A methionine flanked by a leucine and an aspartate marked one end of the site on PqqD, the pyrroloquinoline quinone biosynthesis peptide chaperone from Roseobacteraceae. From there, the surface facing this 80-residue minibinder ran along an exposed strand edge and across the adjoining sheet. All structures and outcomes here were computed, and none was confirmed by experiment.

Target: MSADGQPQRLIVTGDMALALPRHVQLRYNKPREMWLLLAPERVLTPDPIAVVVLEKCDGAKSLHDIAVELSETYAAPVERIEADVIDMMQDLADKGFLTRTEAP

Starting binder: NPPIETPYGVILSREEFLNFSLENIMNIESAEEVAEELGIPQGKRLAKWLRENGMPTDLSEYSVEELKEIAREHVRFLRQ

Co-folded model of the target and the binder:
Amino acid sequence: MSADGQPQRLIVTGDMALALPRHVQLRYNKPREMWLLLAPERVLTPDPIAVVVLEKCDGAKSLHDIAVELSETYAAPVERIEADVIDMMQDLADKGFLTRTEAP
Amino acid sequence: NPPIETPYGVILSREEFLNFSLENIMNIESAEEVAEELGIPQGKRLAKWLRENGMPTDLSEYSVEELKEIAREHVRFLRQ
């Protein structure tokens, strides 16, 4: 907790490794045949690309490394993918779906 | 609340949130895991509701089936 008790906005960069906080889960819902990102007060139905990115957010792999892997899969420039991944991750972090890993 | 469209998916309405949260809980077989999940979507609201209904708030005192029934009743309450 910072000295003033207010949470700091996480500014997402490509060299960061992000993970789902303990209270957030990515789950496949078999009865509805869809992926869910479950958080304490909201649920996101991520599109297929978002699911692929989120599955790679294991707290160890940087967003740049994720972008490299995706560029190989989708035959697209790494720089463009990384920018899109950073934008998505920034928005999700702002909404409380992601955090920087604190405990190894 | 209405669904919110984003470039990477849709943030669901409160009703859909409750439906999926309950479905998730019903697929868990461990009392400890159900109790943990009840803390994620329903946290302090659940504890308040239990107290108001004269029920113990220490979730470790319940069986897995009791926790699932608590989840069903609490979601029913929240929908009102």
């Amino acid at each position: 907790m910072s000295a003033d008790g207010q949470p700091q906005r996480l500014i997402v960069t490509g060299d960061m490794a992000l993970a789902l906080p303990r209270h957030v889960q990515l789950r496949y819902n078999k009865p509805r045949e869809m992926w869910l990102l479950l958080a304490p007060e909201r649920v996101l139905t991520p599109d297929p690309i978002a699911v692929v990115v989120l599955e790679k957010c294991d707290g160890a792999k940087s967003l740049h490394d994720i972008a490299v892997e995706l560029s190989e899969t989708y035959a697209a420039p790494v720089e463009r993918i990384e920018a899109d991944v950073i934008d998505m991750m920034q928005d999700l972090a702002d909404k409380g779906f992601l955090t920087r890993t604190e405990a190894p | 609340n209405p669904p919110i469209e984003t470039p990477y998916g849709v943030i669901l309405s409160r009703e859909e949130f409750l439906n999926f949260s309950l479905e998730n809980i019903m697929n868990i077989e461990s009392a400890e895991e159900v109790a943990e999940e009840l803390g994620i979507p329903q946290g302090k609201r659940l504890a308040k509701w239990l107290r108001e209904n004269g029920m113990p708030t220490d979730l470790s005192e319940y069986s897995v089936e009791e926790l699932k029934e608590i989840a069903r009743e609490h979601v029913r309450f929240l929908r009102q």

Binder Tyr8 lay against that methionine, target Met88, while binder Val10 and Leu12 paired with the strand edge. The binder's first two helices covered the sheet. Each variant was built on, and compared with, the current lead, initially the starting binder.

Leu12His changed a binder loop residue that made a backbone hydrogen bond with target Val43 and rested against Val43 and Thr45. The variant was predicted to bind far worse and was dropped. No reliable bound arrangement emerged, so I could only infer that a polar imidazole was a poor substitute for leucine beside the paired backbones.

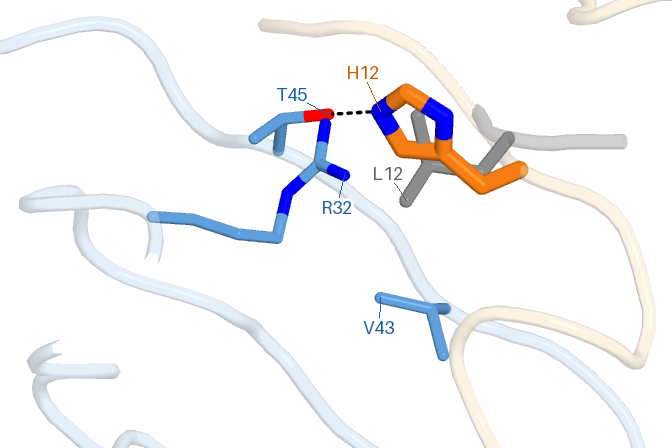
Leu12His, with the old side chain in gray, the new one in orange, and target Arg32, Val43 and Thr45 in blue. Dashes in these pictures mark polar contacts in a single prediction; a bond that most other predictions lack is treated as absent in the text.

Val10Leu, Ile11Trp, Leu12Met and Ile40Met came together. Binder Val10 and Leu12 had paired with target Thr45 and Val43, Ile11 had leaned on target Leu44 and Lys95, and Ile40, in the second helix, had grazed the region around target Ala39. The computed effect on binding was strongly unfavorable, and the lead stayed. The binder could not be placed with confidence. Three consecutive changes may have disturbed the strand pairing, but none could be blamed individually.

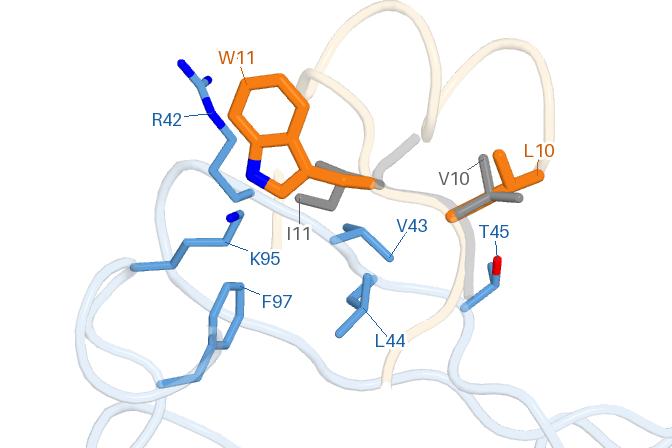
Ile11Trp and Val10Leu beside target Val43, Leu44, Thr45 and Lys95.

Phe17Ser replaced a ring in the binder's first helix that covered target Glu41, Arg42 and Val43. With serine, the binder was expected to hold the target far less firmly, so phenylalanine stayed. There was no trustworthy complex to inspect, but in this background a tiny polar side chain probably offered too little nonpolar surface.

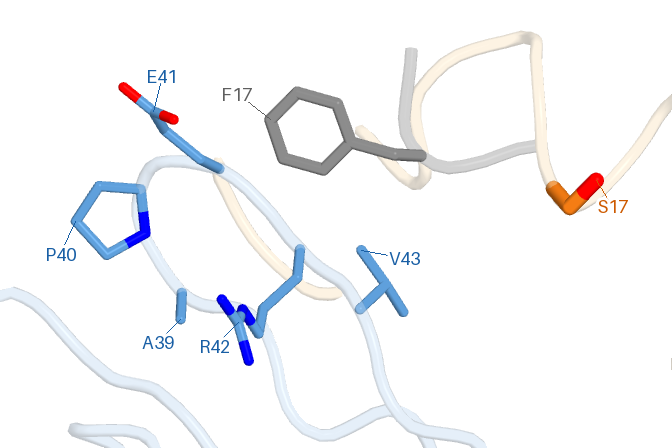
Phe17Ser laid onto the earlier design's pose, near target Glu41, Arg42 and Val43.

Glu37Leu, in the second helix, replaced an acid that formed a salt bridge with target Arg27. Predicted binding persisted about unchanged, and the replacement was not kept. Leucine settled against target Leu38, suggesting that a hydrophobic contact roughly paid for the missing charge pair.

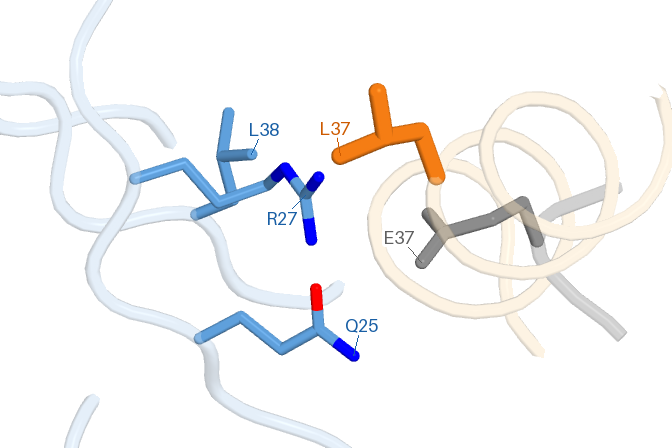
Glu37Leu with target Gln25, Arg27 and Leu38.

Pro41Leu changed a second-helix residue that only brushed target Pro40. This variant probably bound better, going by the prediction, and became the current lead. Leu41 met target Leu38 and made a backbone hydrogen bond with target Glu41, while binder Phe20 gained contact with target Leu38 and Val43. Proline has no amide hydrogen to donate, so the replacement may have helped through the backbone as well as the side chain.

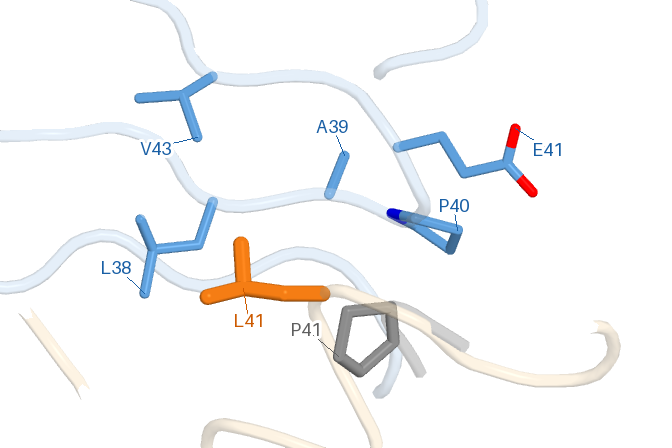
Pro41Leu with target Leu38, Pro40 and Glu41.

Val10Thr and Phe17Trp altered the strand residue paired with target Thr45 and the ring over target Glu41, Arg42 and Val43. Their modelled effect on binding was unfavorable, and both were discarded. The new residues kept the same partners, so the contacts did not explain the loss.

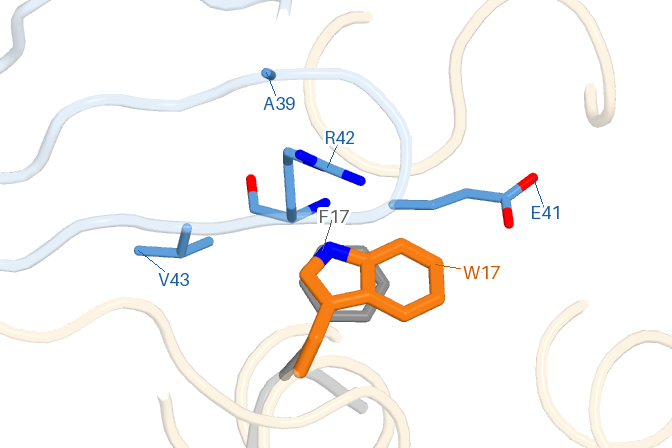
Phe17Trp beside target Ala39, Glu41, Arg42 and Val43.

Tyr8His, Val10Leu, Phe20Leu and Ile40Thr spanned the interface. The loop residue Tyr8 had touched target Leu44, Met88 and Leu92 and hydrogen-bonded to Asp91, and Val10 had paired with target Thr45. Phe20 had covered target Arg32, Leu36, Leu38 and Val43, and Ile40 had met target Gln25, Leu38 and Ala39. The binder was predicted to hold less firmly, and the lead stood. The pose shifted: His8 lost both target leucines and the Asp91 hydrogen bond, Leu20 and Thr40 made only glancing contact, and Leu10 stayed paired. Shrinking three packed side chains plausibly cost too much buried surface.

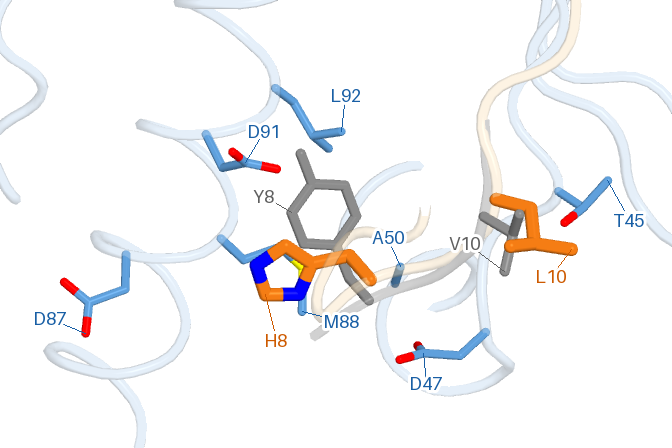
Tyr8His and Val10Leu with target Thr45, Asp47, Met88 and Asp91.

Asn24Val replaced a first-helix amide that hydrogen-bonded to target Asn29. Binding was expected to weaken, so asparagine stayed. Valine only skimmed Asn29, and its side chain could not make the hydrogen bond, which apparently mattered in this lead.

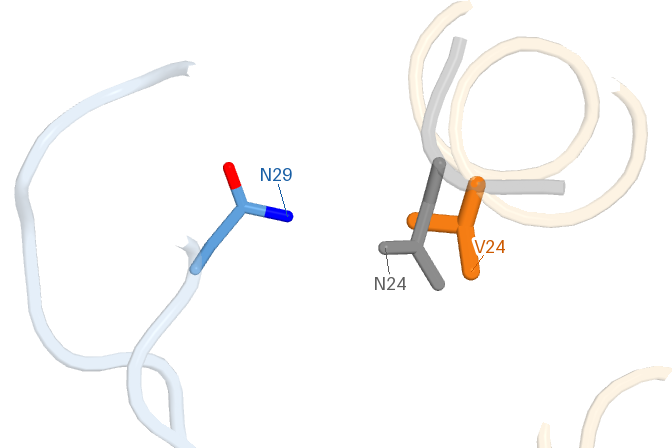
Asn24Val beside target Asn29.

Phe17Trp was then tried alone, at the ring covering target Glu41, Arg42 and Val43. The variant was predicted to bind worse and was set aside. Tryptophan reached the same residues, leaving no obvious cause, although the larger indole may have fitted them less comfortably.

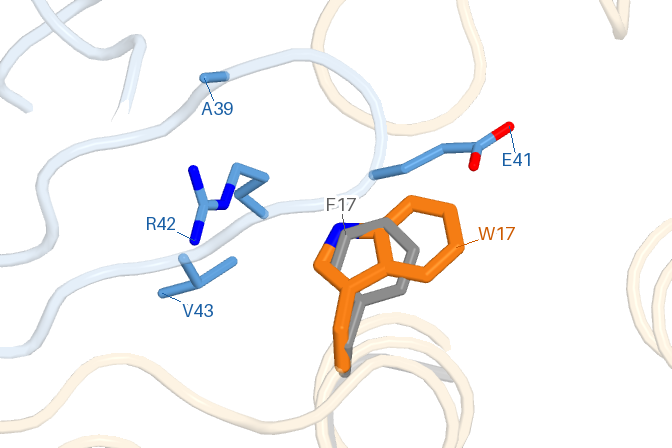
Phe17Trp with target Glu41, Arg42 and Val43.

Ile11Tyr changed the strand residue then lying against target Leu44, Lys95 and Phe97. Its computed effect on binding was favorable, making this the current lead. Tyrosine retained those neighbors and added target Arg42, so the longer reach of its ring was a likely reason.

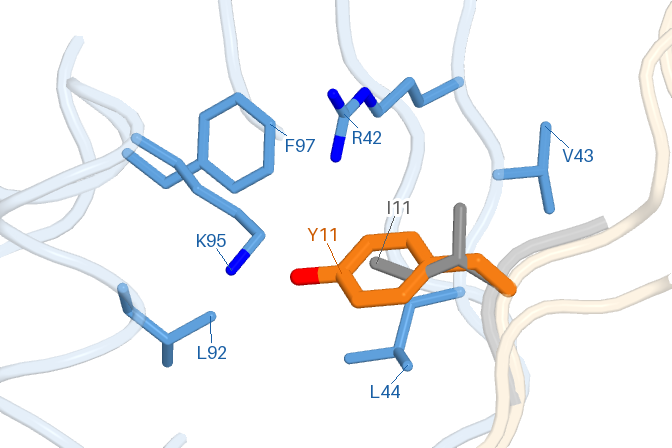
Ile11Tyr among target Arg42, Leu44, Lys95 and Phe97.

Phe17Thr and Gln42Phe replaced the ring over target Glu41, Arg42 and Val43, and a second-helix glutamine with no consistent target partner. The modelled binder held the target more firmly, and both were carried forward. Thr17 lost target Val43, while Phe42 lightly touched target Pro40 and Glu41. Binder Leu78 also reached target Glu41, and binder Leu41 left target Leu38. These mixed changes did not clearly explain the gain or assign it to either replacement.

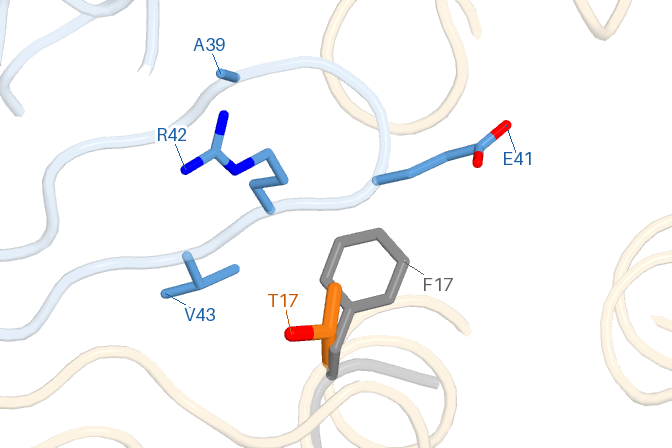
Phe17Thr near target Glu41, Arg42 and Val43.

Tyr11Ile and Thr17Phe restored starting residues, alongside Asn24Val and Glu37Val. Tyr11 had been against target Leu44, Lys95 and Phe97, and Thr17 against target Glu41 and Arg42. Asn24 by then only grazed target Asn29, while Glu37 still paired with target Arg27. Binding was predicted to strengthen, and all four entered the current lead.

Ile11 kept the same partners, Phe17 recovered target Val43, and both valines made only light contact. Binder Glu23 gained a hydrogen bond to target Asn29 and packing against Pro31 and Arg32, although binder Phe20 lost target Leu38 and Val43. Asn24Val, unfavorable alone, may have cost less once its hydrogen bond was already gone, but the credit belonged to the combination.

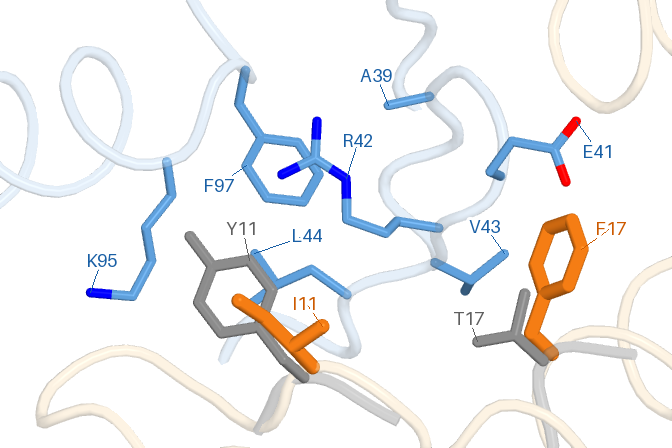
Tyr11Ile and Thr17Phe with target Glu41, Val43, Leu44, Lys95 and Phe97.

Ile40Phe enlarged a second-helix residue nestled among target His23, Gln25, Leu38 and Ala39. The variant was expected to bind worse and was not retained. The ring lost Ala39, binder Glu23 and Asn27 came away from target Pro31, and binder Glu33 lost packing against target Arg27. The extra bulk may have nudged both helices out of position.

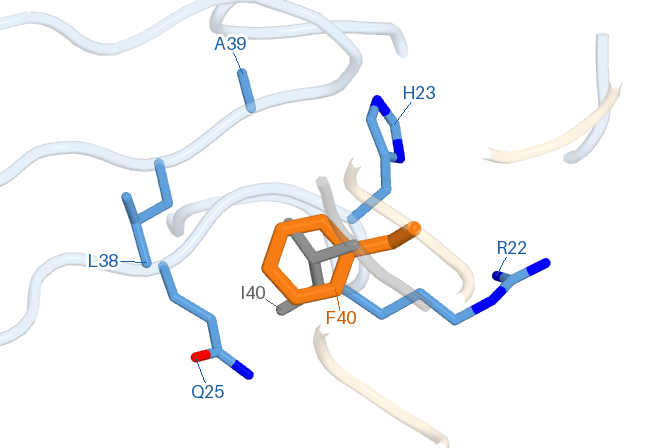
Ile40Phe with target His23, Gln25, Leu38 and Ala39.

Phe20Tyr added a hydroxyl to the first-helix ring resting on target Arg32 and Leu36. The predicted effect on binding was essentially null, so phenylalanine remained. Tyrosine kept both contacts, hydrogen-bonded to Arg32 and reached target Met34. The new bond perhaps only repaid the cost of taking the hydroxyl out of water.

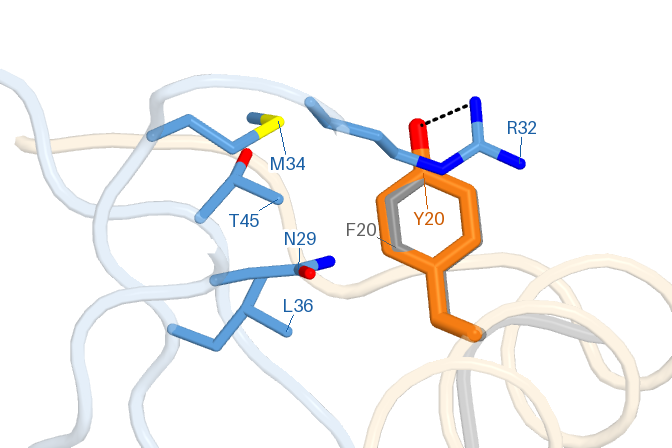
Phe20Tyr beside target Arg32, Met34 and Leu36.

Tyr8Trp replaced the phenol that lay among target Leu44, Met88 and Leu92 and hydrogen-bonded to Asp91. The binder's computed hold loosened, and tyrosine stayed. Tryptophan kept the backbone bond to target Asp47 and touched Asp87, Met88 and Asp91, but lost both leucines and the side-chain hydrogen bond. The indole seemed unable to sit where the phenol had.

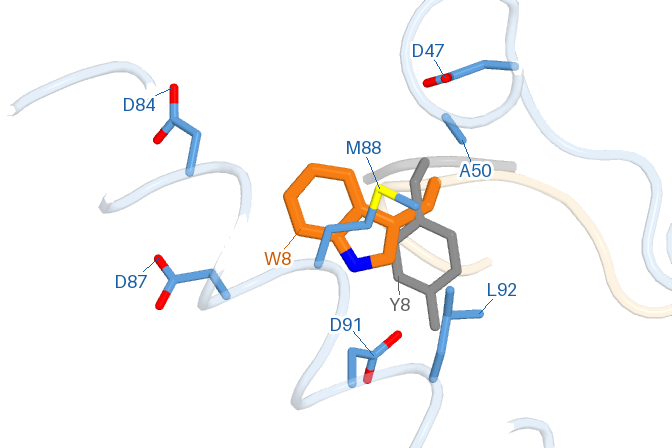
Tyr8Trp with target Asp47, Asp87, Met88, Asp91 and Leu92.

Ile4Glu, Pro7Tyr, Val10Tyr and Phe17Lys formed the next variant. Ile4, in the first strand, had brushed target Lys95, and the loop residue Pro7 had brushed target Asp47. Val10 had paired with target Thr45, and Phe17 had covered target Glu41 through Val43. Modelled binding weakened, and the lead was unchanged.

Glu4 formed salt bridges with target Arg42 and Lys95, Tyr7 bonded to the backbone of target Asp87 and Met88, and Tyr10 stayed paired. Lys17 bonded to the backbone of target Pro40 but left Arg42, and binder Leu41 lost its backbone bond to target Glu41. The added polar contacts, competing with water, may not have covered those losses.

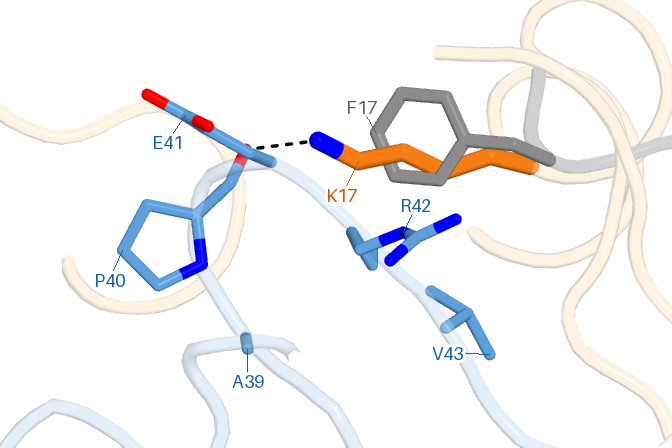
Phe17Lys near target Pro40, Glu41, Arg42 and Val43.

Ser21Thr and Glu33Lys changed a first-helix serine that skimmed target Val43 and a second-helix glutamate that lay along target Arg27 in a salt bridge. The variant was predicted to bind far worse and was dropped. Neither new residue held a lasting contact, and binder Glu23 lost its bond to target Asn29 and its packing against Pro31. Putting a positive charge opposite arginine was the likelier culprit, though it was not tested alone.

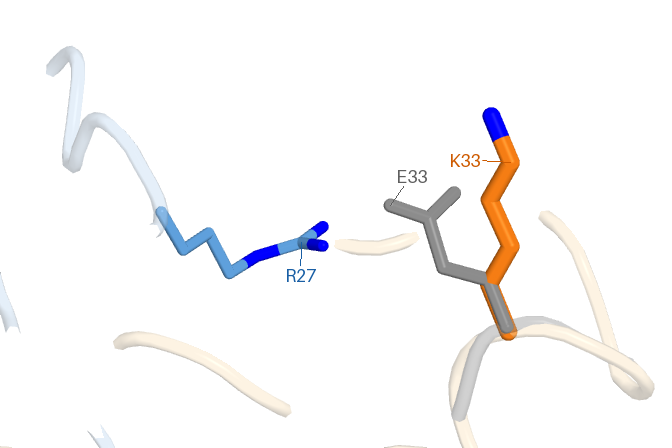
Glu33Lys with target Arg27.

Tyr8Ser removed the ring that touched target Leu44, Met88 and Leu92 and presented a hydroxyl to Asp91. Its expected effect on binding was unfavorable, and tyrosine was retained. Serine still bonded to target Asp47 and Asp91 and touched Met88 and Leu92, but missed Leu44. That suggested the ring's packing mattered beyond the hydrogen bonds.

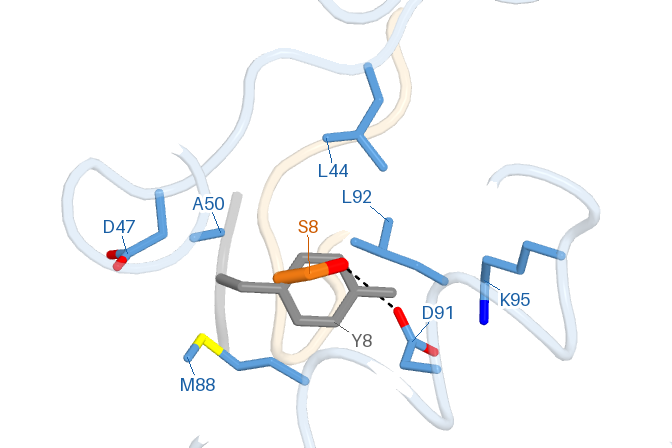
Tyr8Ser among target Leu44, Met88, Asp91 and Leu92.

Tyr8Asn, Val10Leu, Val37Tyr and Phe42Lys changed that same ring, the strand partner of target Thr45, and two second-helix residues. Val37 had lightly touched target Gln25, Arg27 and Leu38, and Phe42 had grazed target Glu41. The binder was predicted to hold far less firmly, and none was kept.

Asn8 hydrogen-bonded to target Met88 and Asp91 but missed Leu44, and Leu10 kept only part of the bonding to target Thr45. Tyr37 lay against target Arg27 and Leu38, Lys42 found no stable partner, and binder Glu23 and Glu33 both lost contacts. The damage was probably spread over several positions.

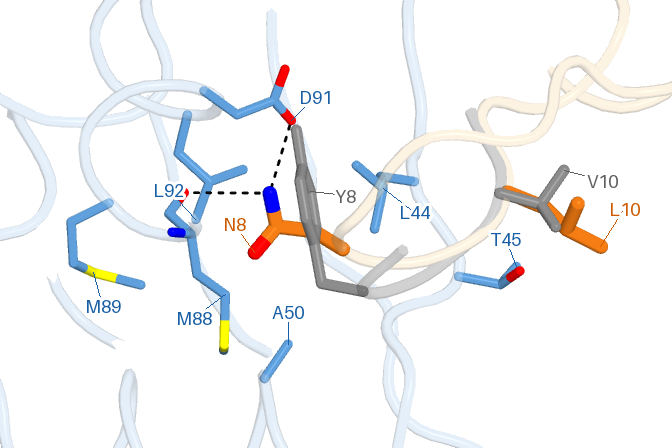
Tyr8Asn and Val10Leu with target Leu44, Thr45, Met88 and Asp91.

The best design overall was the lead produced by Tyr11Ile, Thr17Phe, Asn24Val and Glu37Val: NPPIETPYGVILSREEFLNFSLEVIMNIESAEEVAEVLGILFGKRLAKWLRENGMPTDLSEYSVEELKEIAREHVRFLRQ

It differed from the start by Asn24Val, Glu37Val, Pro41Leu and Gln42Phe. Its interface was modelled with confidence, and its predicted binding was far better than the starting binder's.

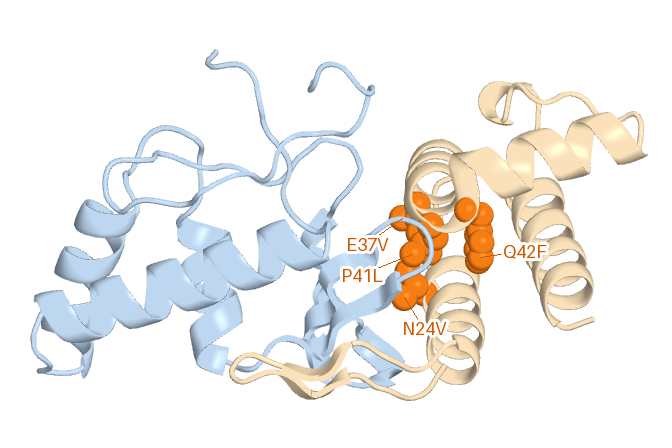
The final complex, with the target in pale blue, the binder in pale orange and side chains that differ from the start as orange spheres.

Taken together, the predictions favored a binder that paired its backbone with the target's at Glu41, Val43, Thr45 and Asp47, through binder positions 41, 12, 10 and 8. They preferred leucine to proline at 41 and to histidine at 12. At 8 they favored tyrosine, the only residue tried that both reached target Leu44 and hydrogen-bonded to Asp91. Position 11 took isoleucine or tyrosine, with tyrosine ahead in the direct comparison, while valine at 10 was never varied alone.

On the binder's helices, the predictions favored phenylalanine at 17, though threonine served in one combination, along with phenylalanine or tyrosine at 20 and isoleucine at 40. The best design set binder Glu23 and Glu33 against target Arg32 and Arg27, and binder Arg45 against target Glu41, while position 37 could do without its charge. The choices to avoid were tryptophan or serine at 8 or 17, phenylalanine at 40 and, probably, a positive charge facing target Arg27.